Mutating a Nanobody Against an ANTAR Domain-Containing Protein

The starting design was a 120-residue nanobody (VHH), modelled against a largely helical site on an ANTAR domain-containing protein from Dermatophilaceae bacterium Sec6.4. All structures and outcomes described here were computed, and none was measured at the bench. Residues are numbered sequentially along each chain, not by an antibody scheme.

Target sequence: MTVHNAHTLSLAMTLTTQLQTALLNRPVIDEAIGLIRSRTGVSSARARERLQTMSQHEHVKMVEIAQHLVDEAIRRTRARHTGS

Starting nanobody sequence: QVQLQESGGGLVQPGGSLRLSCAASGSIDDIILMGWYRQAPGKQREQVATIFGPGYTKYADSVKGRFTISRDNAKNTVYLQMNSLKPEDTAVYYCNAFSLFTAEQADFSWGQGTQVTVSS

Modelled complex:
């Protein structure tokens, strides 16, 4: 096996791993929508509208709003359960 | 139903400092973000600062380095420390909050506003 073939195989394995990671990661916007629906019972469309409203008002991309929402909601859940 | 009460506005000379406070009450667990906006006469309301939980803050370019937003979770109060004030900072300052986790229509809640006047 030549050095070229070993390099090509290494690149292919790297790309395969990156693709698998991307497919396993759910879009954070969908996570935020699910969190809103779980807490409130509103439809997916209404939950998305809330994220859009925050994004427009704060001039921040939807994905950034969603990421901070998920992080904050997880922090609140941990704080409530630990009591400390 | 979130109620917001602002305080700390007033008249100050250029280069001076003020600290605004915004206390939240009511359905405070529904709130995910809080912030400050301002509106000068004849201008549109503009964002000044926003805070999402610990460690995420956003500032208008015109106030970076001079204003600091912070939050006291135990008191459900957000602060705006305003240093090195300039005449162009003269405005009514409004606190806002977004109630994301309500079963009803999500909406921004706004305070009544507090006047800040920077004048020689």
């Amino acid at each position: 096996m030549t050095v070229h073939n070993a390099h090509t195989l290494s690149l292919a394995m790297t790309l395969t791993t990156q693709l698998q990671t991307a497919l396993l990661n759910r879009p954070v916007i969908d996570e935020a929508i699910g969190l809103i629906r779980s807490r409130t019972g509103v439809s997916s469309a209404r939950a998305r509208e809330r994220l859009q409203t925050m994004s427009q008002h704060e001039h921040v991309k939807m994905v950034e709003i969603a990421q901070h929402l998920v992080d904050e909601a997880i922090r609140r859940t941990r704080a409530r359960h630990t009591g400390s | 139903q979130v109620q917001l009460q602002e305080s700390g506005g007033g008249l100050v000379q250029p280069g001076g400092s003020l600290r605004l406070s915004c206390a939240a009450s009511g359905s405070i667990d529904d709130i995910i973000l809080m912030g400050w906006y301002r509106q000068a006469p004849g201008k549109q309301r503009e964002q000044v600062a926003t805070i999402f939980g610990p460690g995420y803050t956003k500032y208008a370019d015109s106030v970076k380095g001079r204003f600091t937003i912070s939050r006291d979770n135990a008191k459900n109060t957000v602060y705006l420390q305003m240093n090195s004030l300039k005449p162009e900072d003269t405005a009514v300052y409004y606190c806002n909050a977004f109630s994301l986790f309500t079963a009803e229509q999500a909406d921004f809640s706004w305070g009544q506003g507090t006047q800040v006047t920077v004048s020689s």

CDR3 supplied much of the interface. Its F98, L100 and F101 covered a surface that included target I36, M54 and L69, while its backbone formed hydrogen bonds with target R50. In CDR1, I32 and L33 also leaned on target M54, and in CDR2, F52 and Y56 met target H68. The binder's Y37, Q47 and T50 hydrogen-bonded to target E58, and its F108 and W110 lay against target H57. Each variant was compared with the parent sequence, meaning the best design up to that point.

1. The predicted affinity of the Y56M, F101V variant came out behind that of the parent sequence. Y56 had rested on target H68, and F101 on target I36, R39 and L69. The variant could not be placed reliably, so its contacts were unknown. Both mutations removed an aromatic ring, and the short valine probably covered less of the target, but their effects could not be separated.

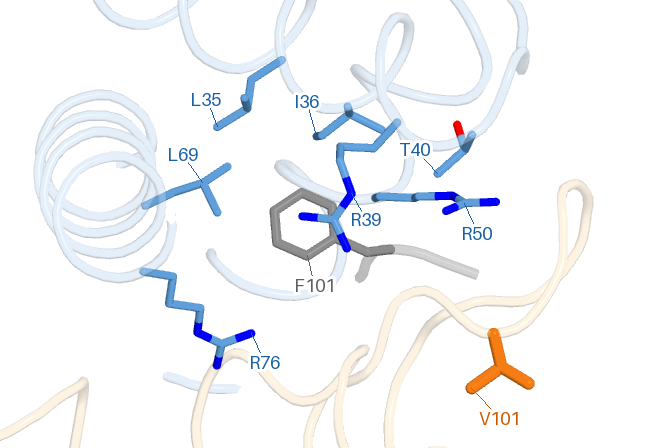
F101V overlaid on the parent's pose near target I36, R39 and L69, with the old side chain gray, the new one orange and target residues blue. Only one of the repeated predictions is pictured each time, with dashes for its possible hydrogen bonds; some don't hold up in repeat predictions, and the text doesn't count them.

2. The binder was changed by Q105D, with no net effect on predicted binding. Q105, in CDR3, had made no lasting contact, whereas the aspartate formed a salt bridge with target R46. Exposed ion pairs often gain little once the cost of displacing water is paid, which may explain the tie. The mutation was not kept.

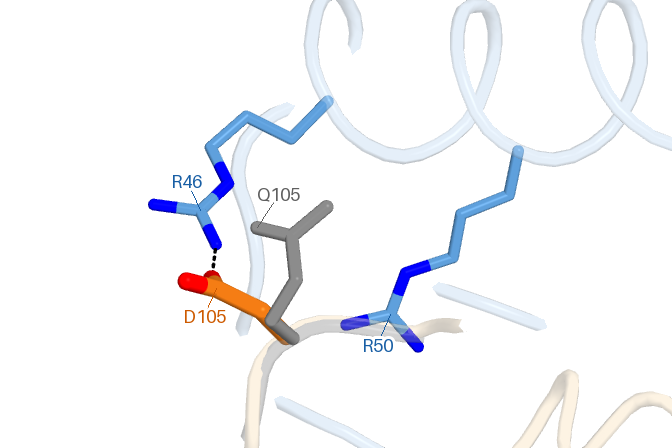
Q105D beside target R46 and R50.

3. Upon mutation to L33R and L100Y, the complex was predicted to form less readily. L33 had touched target M54 and E58, while L100 had nestled among target I36, R50, M54 and L69. No dependable pose emerged. A charge at the first position or a bulkier, hydroxyl-bearing ring at the second could each have disturbed the nonpolar packing around target M54.

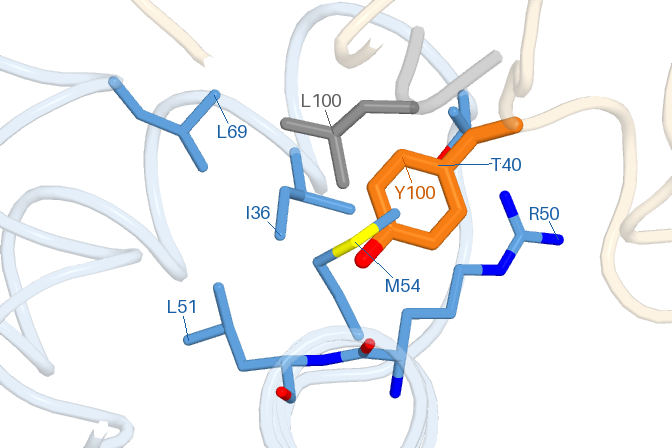
L100Y among target I36, R50, M54 and L69.

4. The F52S, F108L variant fell far behind the parent sequence in predicted affinity. F52 had covered target I65 and H68, and F108 had lain against target H57. The variant's position on the target was uncertain. Serine offers almost no nonpolar surface and leucine lacks a flat face, so packing may have suffered at both sites.

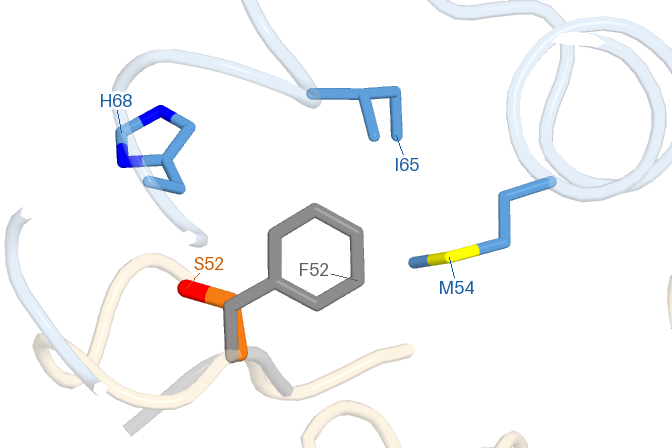
F52S overlaid on the parent's pose, with target M54, I65 and H68.

5. Introducing Y56R and T102N impaired predicted binding. Y56 had contacted target H68, and the backbone of T102 had hydrogen-bonded to target R50. Again the pose was unresolved. Arginine may have been a poor substitute for the ring, or losing the branched threonine may have altered the shape of CDR3.

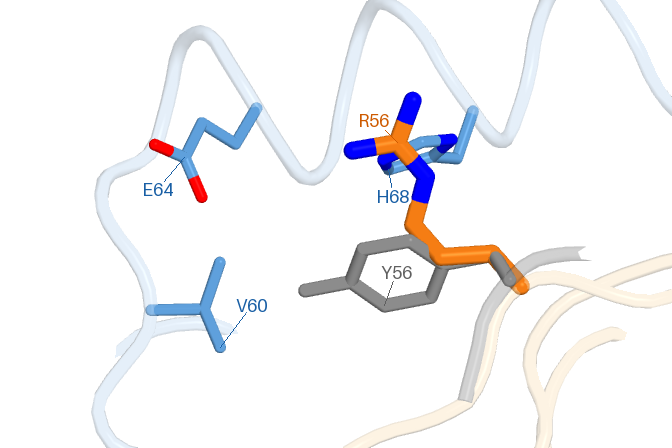
Y56R overlaid on the parent's pose near target V60, E64 and H68.

6. With A103R, the complex was expected to form more readily. The CDR3 alanine had only grazed target T40, V42 and R50, whereas the arginine settled against T40. Its long aliphatic stem plausibly supplied contact that a methyl group could not, although binder K58 lost a hydrogen bond to the backbone of target H59. This variant became the parent sequence.

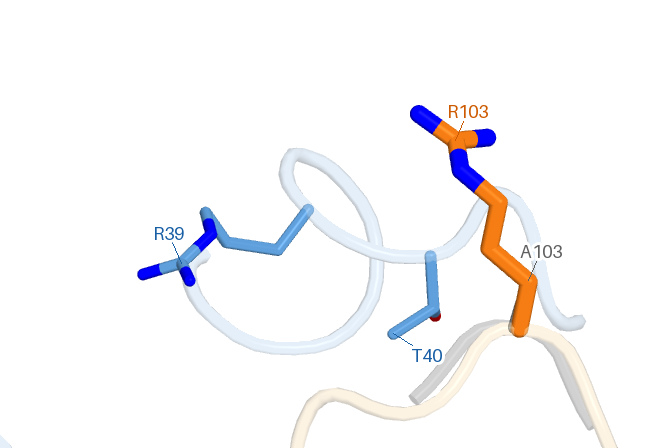
A103R next to target R39 and T40.

7. Set against the new parent sequence, the F101H, R103N variant came out behind in computed affinity. H101 hydrogen-bonded to the backbone of target R39 but gave up the phenylalanine's packing against I36, R39 and L69. N103 no longer rested on target T40 and only brushed R50. Binder D30 gained a salt bridge with target R76, yet the new polar contacts apparently did not repay the lost packing.

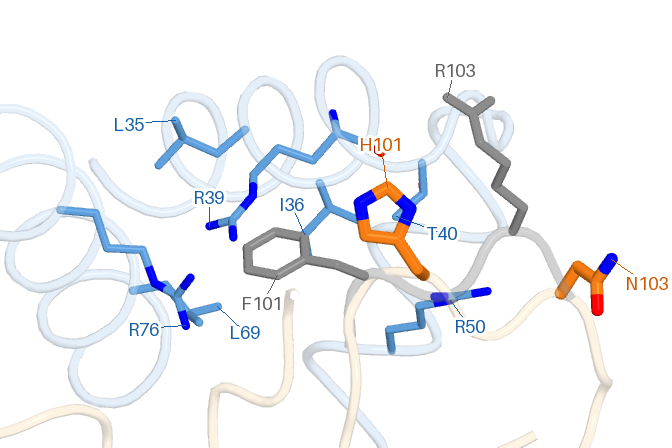
F101H and R103N, with target I36, R39, T40, R50 and L69.

8. The mutation E104S left predicted binding essentially unchanged. Both glutamate and serine hydrogen-bonded to target R50 through the backbone, which suggested that this CDR3 position contributed through its main chain and did not need its charge. The parent sequence was retained.

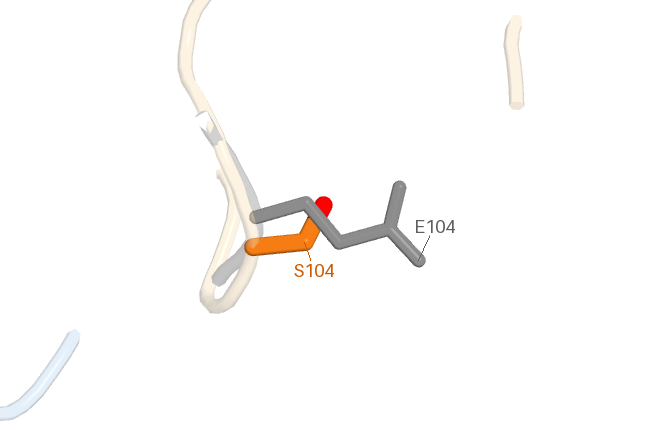
E104S, with no target residue near enough to be drawn.

9. Upon mutation to I32V and P54I, the modelled complex formed more readily. In CDR1, the shorter V32 kept its contacts with target M54 and L69 but no longer reached E72. In CDR2, I54 touched target R75 as the proline had, while elsewhere binder I31 lost a backbone hydrogen bond to target R76. These contacts did not explain the gain, and neither mutation could be credited alone. Both were carried forward.

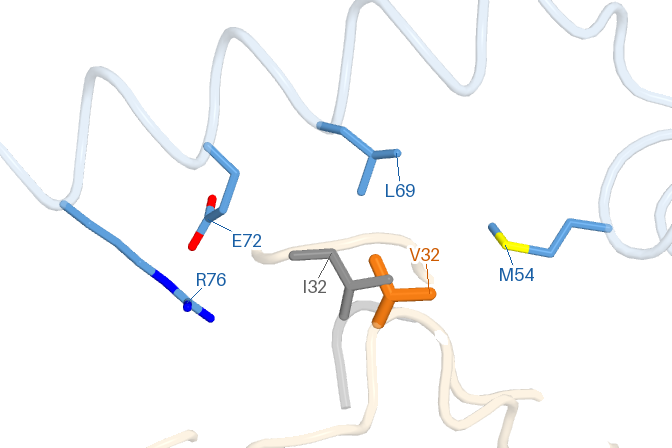
I32V near target M54, L69, E72 and R76.

10. The predicted affinity of the F98W variant came out far behind that of the parent sequence. F98 had lain on target T53 and M54. Tryptophan kept those contacts, reached target H57 and E58, and hydrogen-bonded to E58. However, binder L100 lost contact with target I36, and binder E104 lost its backbone bond to target R50. The larger ring seemed to have pushed the rest of CDR3 out of position, so a residue that gained contacts still made a poorer design.

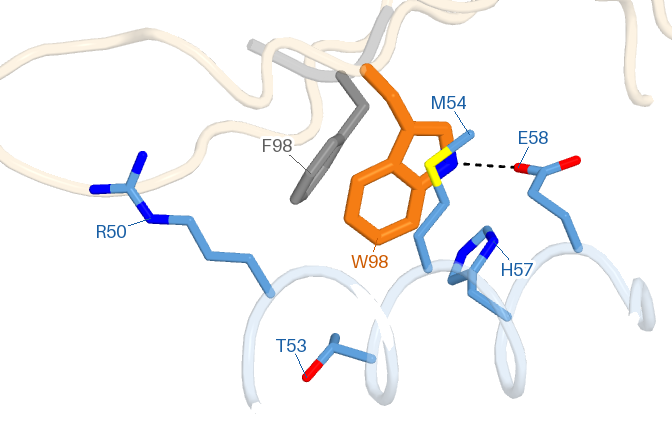
W98 of the F98W variant against target T53, M54, H57 and E58.

11. The binder was changed by F98L and F101T, and severe impairment of binding was predicted. The two rings had covered target T53 and M54, and target I36 and R39, respectively. The variant had no trustworthy pose, and its smaller side chains probably left these surfaces poorly covered. Together with F98W, this hinted that phenylalanine was about the size position 98 needed, though F98L was never tested alone.

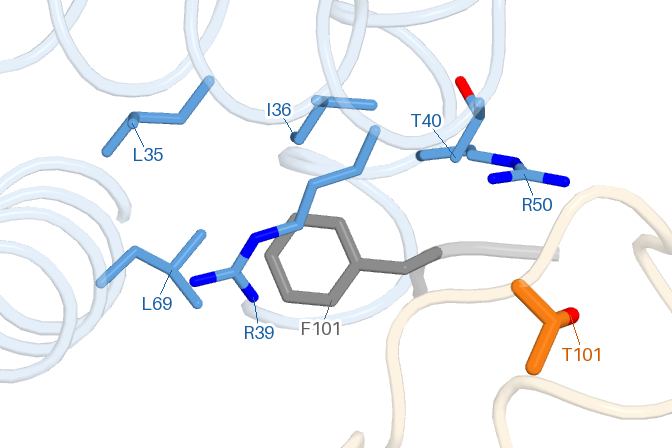
F101T near target L35, I36, R39 and L69.

12. With T102V and F108Q, the complex was predicted to form far less readily. V102 preserved the backbone bond to target R50, and Q108 still touched target H57 while adding a hydrogen bond to it. Elsewhere, binder F98 shifted from target T53 toward H57. The contacts scarcely accounted for so large a loss. Glutamine may have covered the histidine less well than a ring, or the threonine hydroxyl may have supported the loop.

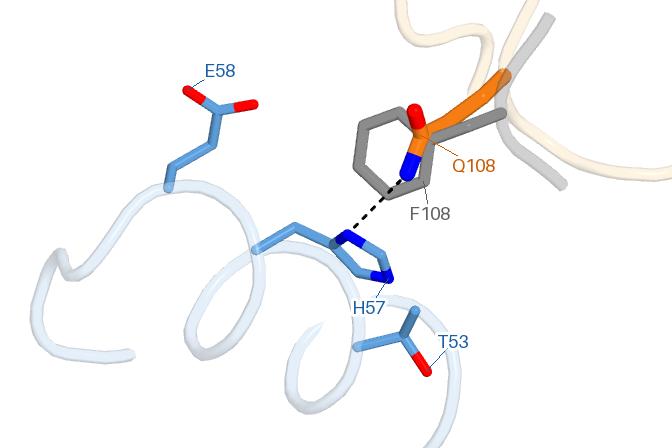
F108Q beside target T53, H57 and E58.

13. In computed affinity, the Y56W, F101L variant trailed the parent sequence by a wide margin. W56 kept the contact with target H68, added a hydrogen bond to it and reached target V60. L101, however, only skimmed target R39 and T40, where phenylalanine had sat firmly on I36 and R39. Hydrogen bonds from binder D29 to target R39 and binder Q47 to target E58 also disappeared. Hydrophobicity alone seemed insufficient at position 101, although the tryptophan may have shared the blame.

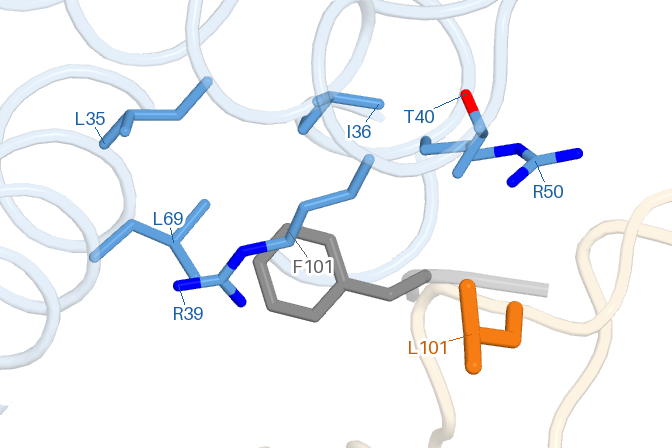
F101L near target I36, R39, T40 and L69.

14. Introducing F52L and D107I enhanced predicted binding. In the parent sequence, F52 had come to rest on target M54, whereas L52 lay against target I65 and H68. D107, in CDR3, had lacked a stable contact, but I107 leaned on target R50 and T53. Nearby, binder Y56 moved from target H68 to V60. A better-fitting leucine and added nonpolar contact at 107 were both plausible causes. The pair entered the parent sequence together.

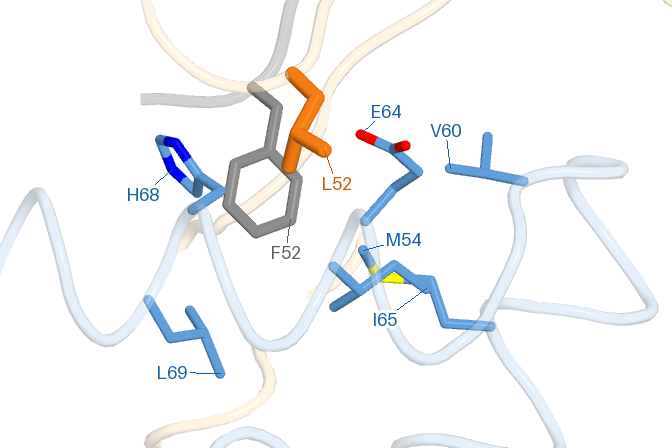
F52L with target M54, V60, I65 and H68.

15. Upon mutation to D30N and T102F, the modelled complex formed much less readily. In CDR1, N30 remained only loosely in touch with target R39, as the aspartate had been. F102 kept the backbone bond to target R50, while its neighbor F101 lost contact with target L35. These small changes left the size of the drop unexplained, though removing a negative charge near an arginine or crowding the loop might have contributed.

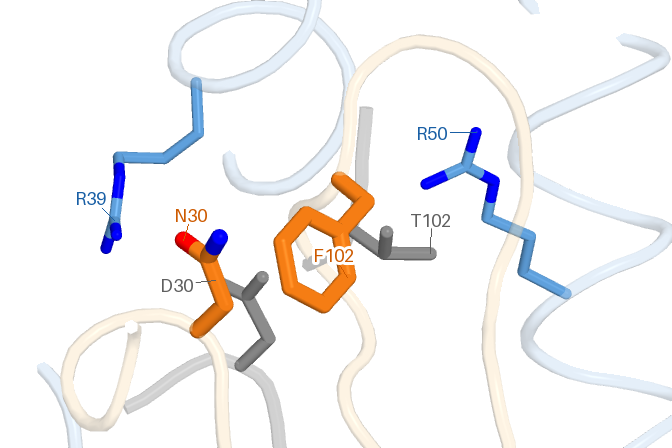
T102F and D30N, with target R39 and R50.

16. The D30R, F101G variant came out far behind the parent sequence in predicted affinity. D30 had lain at the fringe of target R39, and F101 had spanned target L35, I36, R39 and L69. No reliable pose was found. Glycine removed that side chain entirely, and arginine at position 30 may have been repelled by target R39.

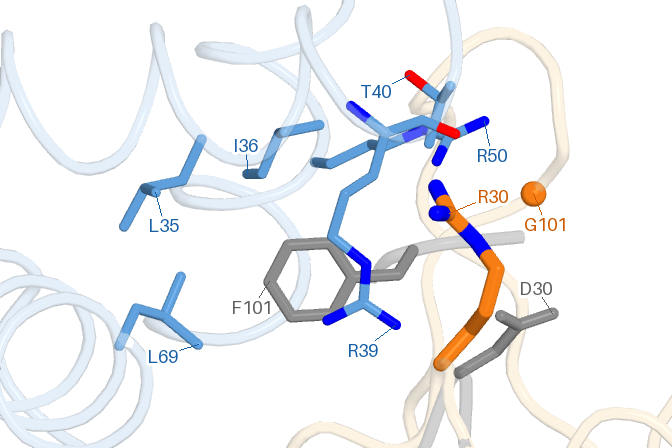
F101G and D30R overlaid on the parent's pose near target L35, I36, R39 and L69.

17. The binder was changed by L52N and R103H, which greatly impaired predicted binding. L52 had covered target I65 and H68, whereas R103 by then only brushed target R39 and T40. The variant could not be placed with confidence. Asparagine resembles leucine in size but is polar, so this result, like that of the F52S pair, was consistent with a need for nonpolar surface at position 52.

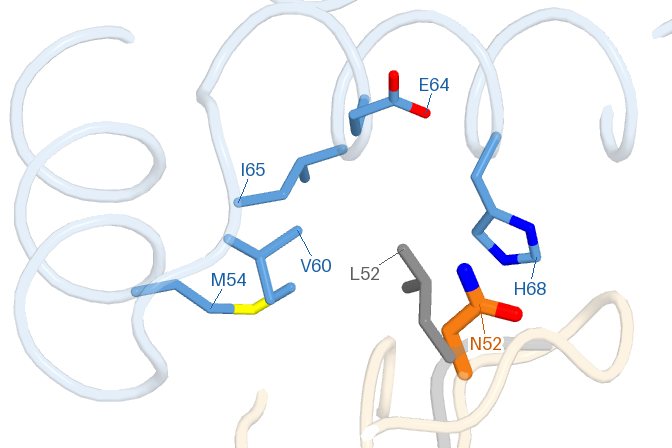
L52N overlaid on the parent's pose near target M54, I65 and H68.

18. With D29H and S99V, the complex was expected to form far less readily. In CDR1, D29 had made a backbone hydrogen bond with target R39, while H29 merely grazed R39 and R76. In CDR3, V99 lost the serine's faint contact with target R50. Losing an acidic residue near two arginines may have mattered, as may placing a branched side chain between F98 and L100.

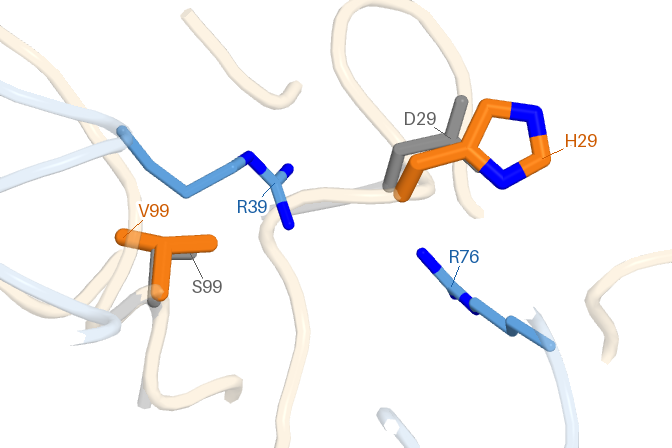
D29H and S99V, with target R39 and R76.

The best design was that of variant 14, carrying I32V, F52L, P54I, A103R and D107I. It was predicted to bind far better than the starting design, and its interface was modelled with confidence.

Final nanobody sequence: QVQLQESGGGLVQPGGSLRLSCAASGSIDDIVLMGWYRQAPGKQREQVATILGIGYTKYADSVKGRFTISRDNAKNTVYLQMNSLKPEDTAVYYCNAFSLFTREQAIFSWGQGTQVTVSS

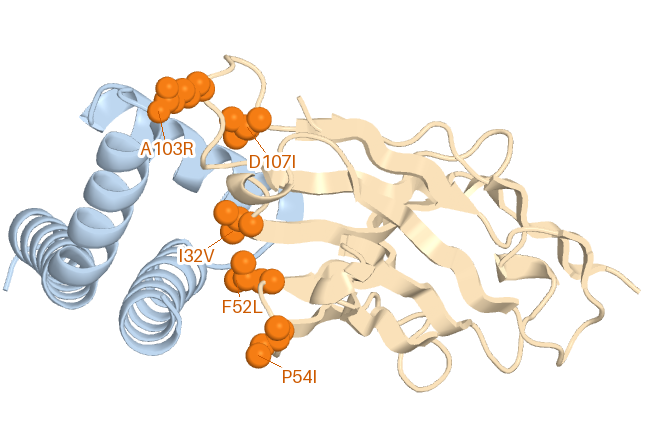
The whole final complex, with the target pale blue, the binder pale orange and side chains that differ from the start as orange spheres.

The predictions favored a binder that covered this target's helices with well-fitted nonpolar side chains. CDR3 carried the core, with F98 over target T53, M54, H57 and E58, L100 against R50 and M54, F101 across L35, I36, R39 and L69, and F108 on H57. Phenylalanine was preferred at 98, 101 and 108, although most replacements came paired with another mutation. Around this core, the predictions favored aliphatic residues at binder positions 32, 33, 52 and 107, tyrosine at 56 and arginine at 103.

Polar contacts completed the site. Binder Y37, Q47, T50 and N96 hydrogen-bonded to target E58, and the backbone of residues 100, 102 and 104 held target R50, with threonine preferred at 102. Positions 104 and 105 tolerated the substitutions tried. The predictions argued against enlarging F98, shrinking F101, making position 52 polar or removing the aspartates at 29 and 30, and they gave no support to trading established packing for an extra hydrogen bond or salt bridge.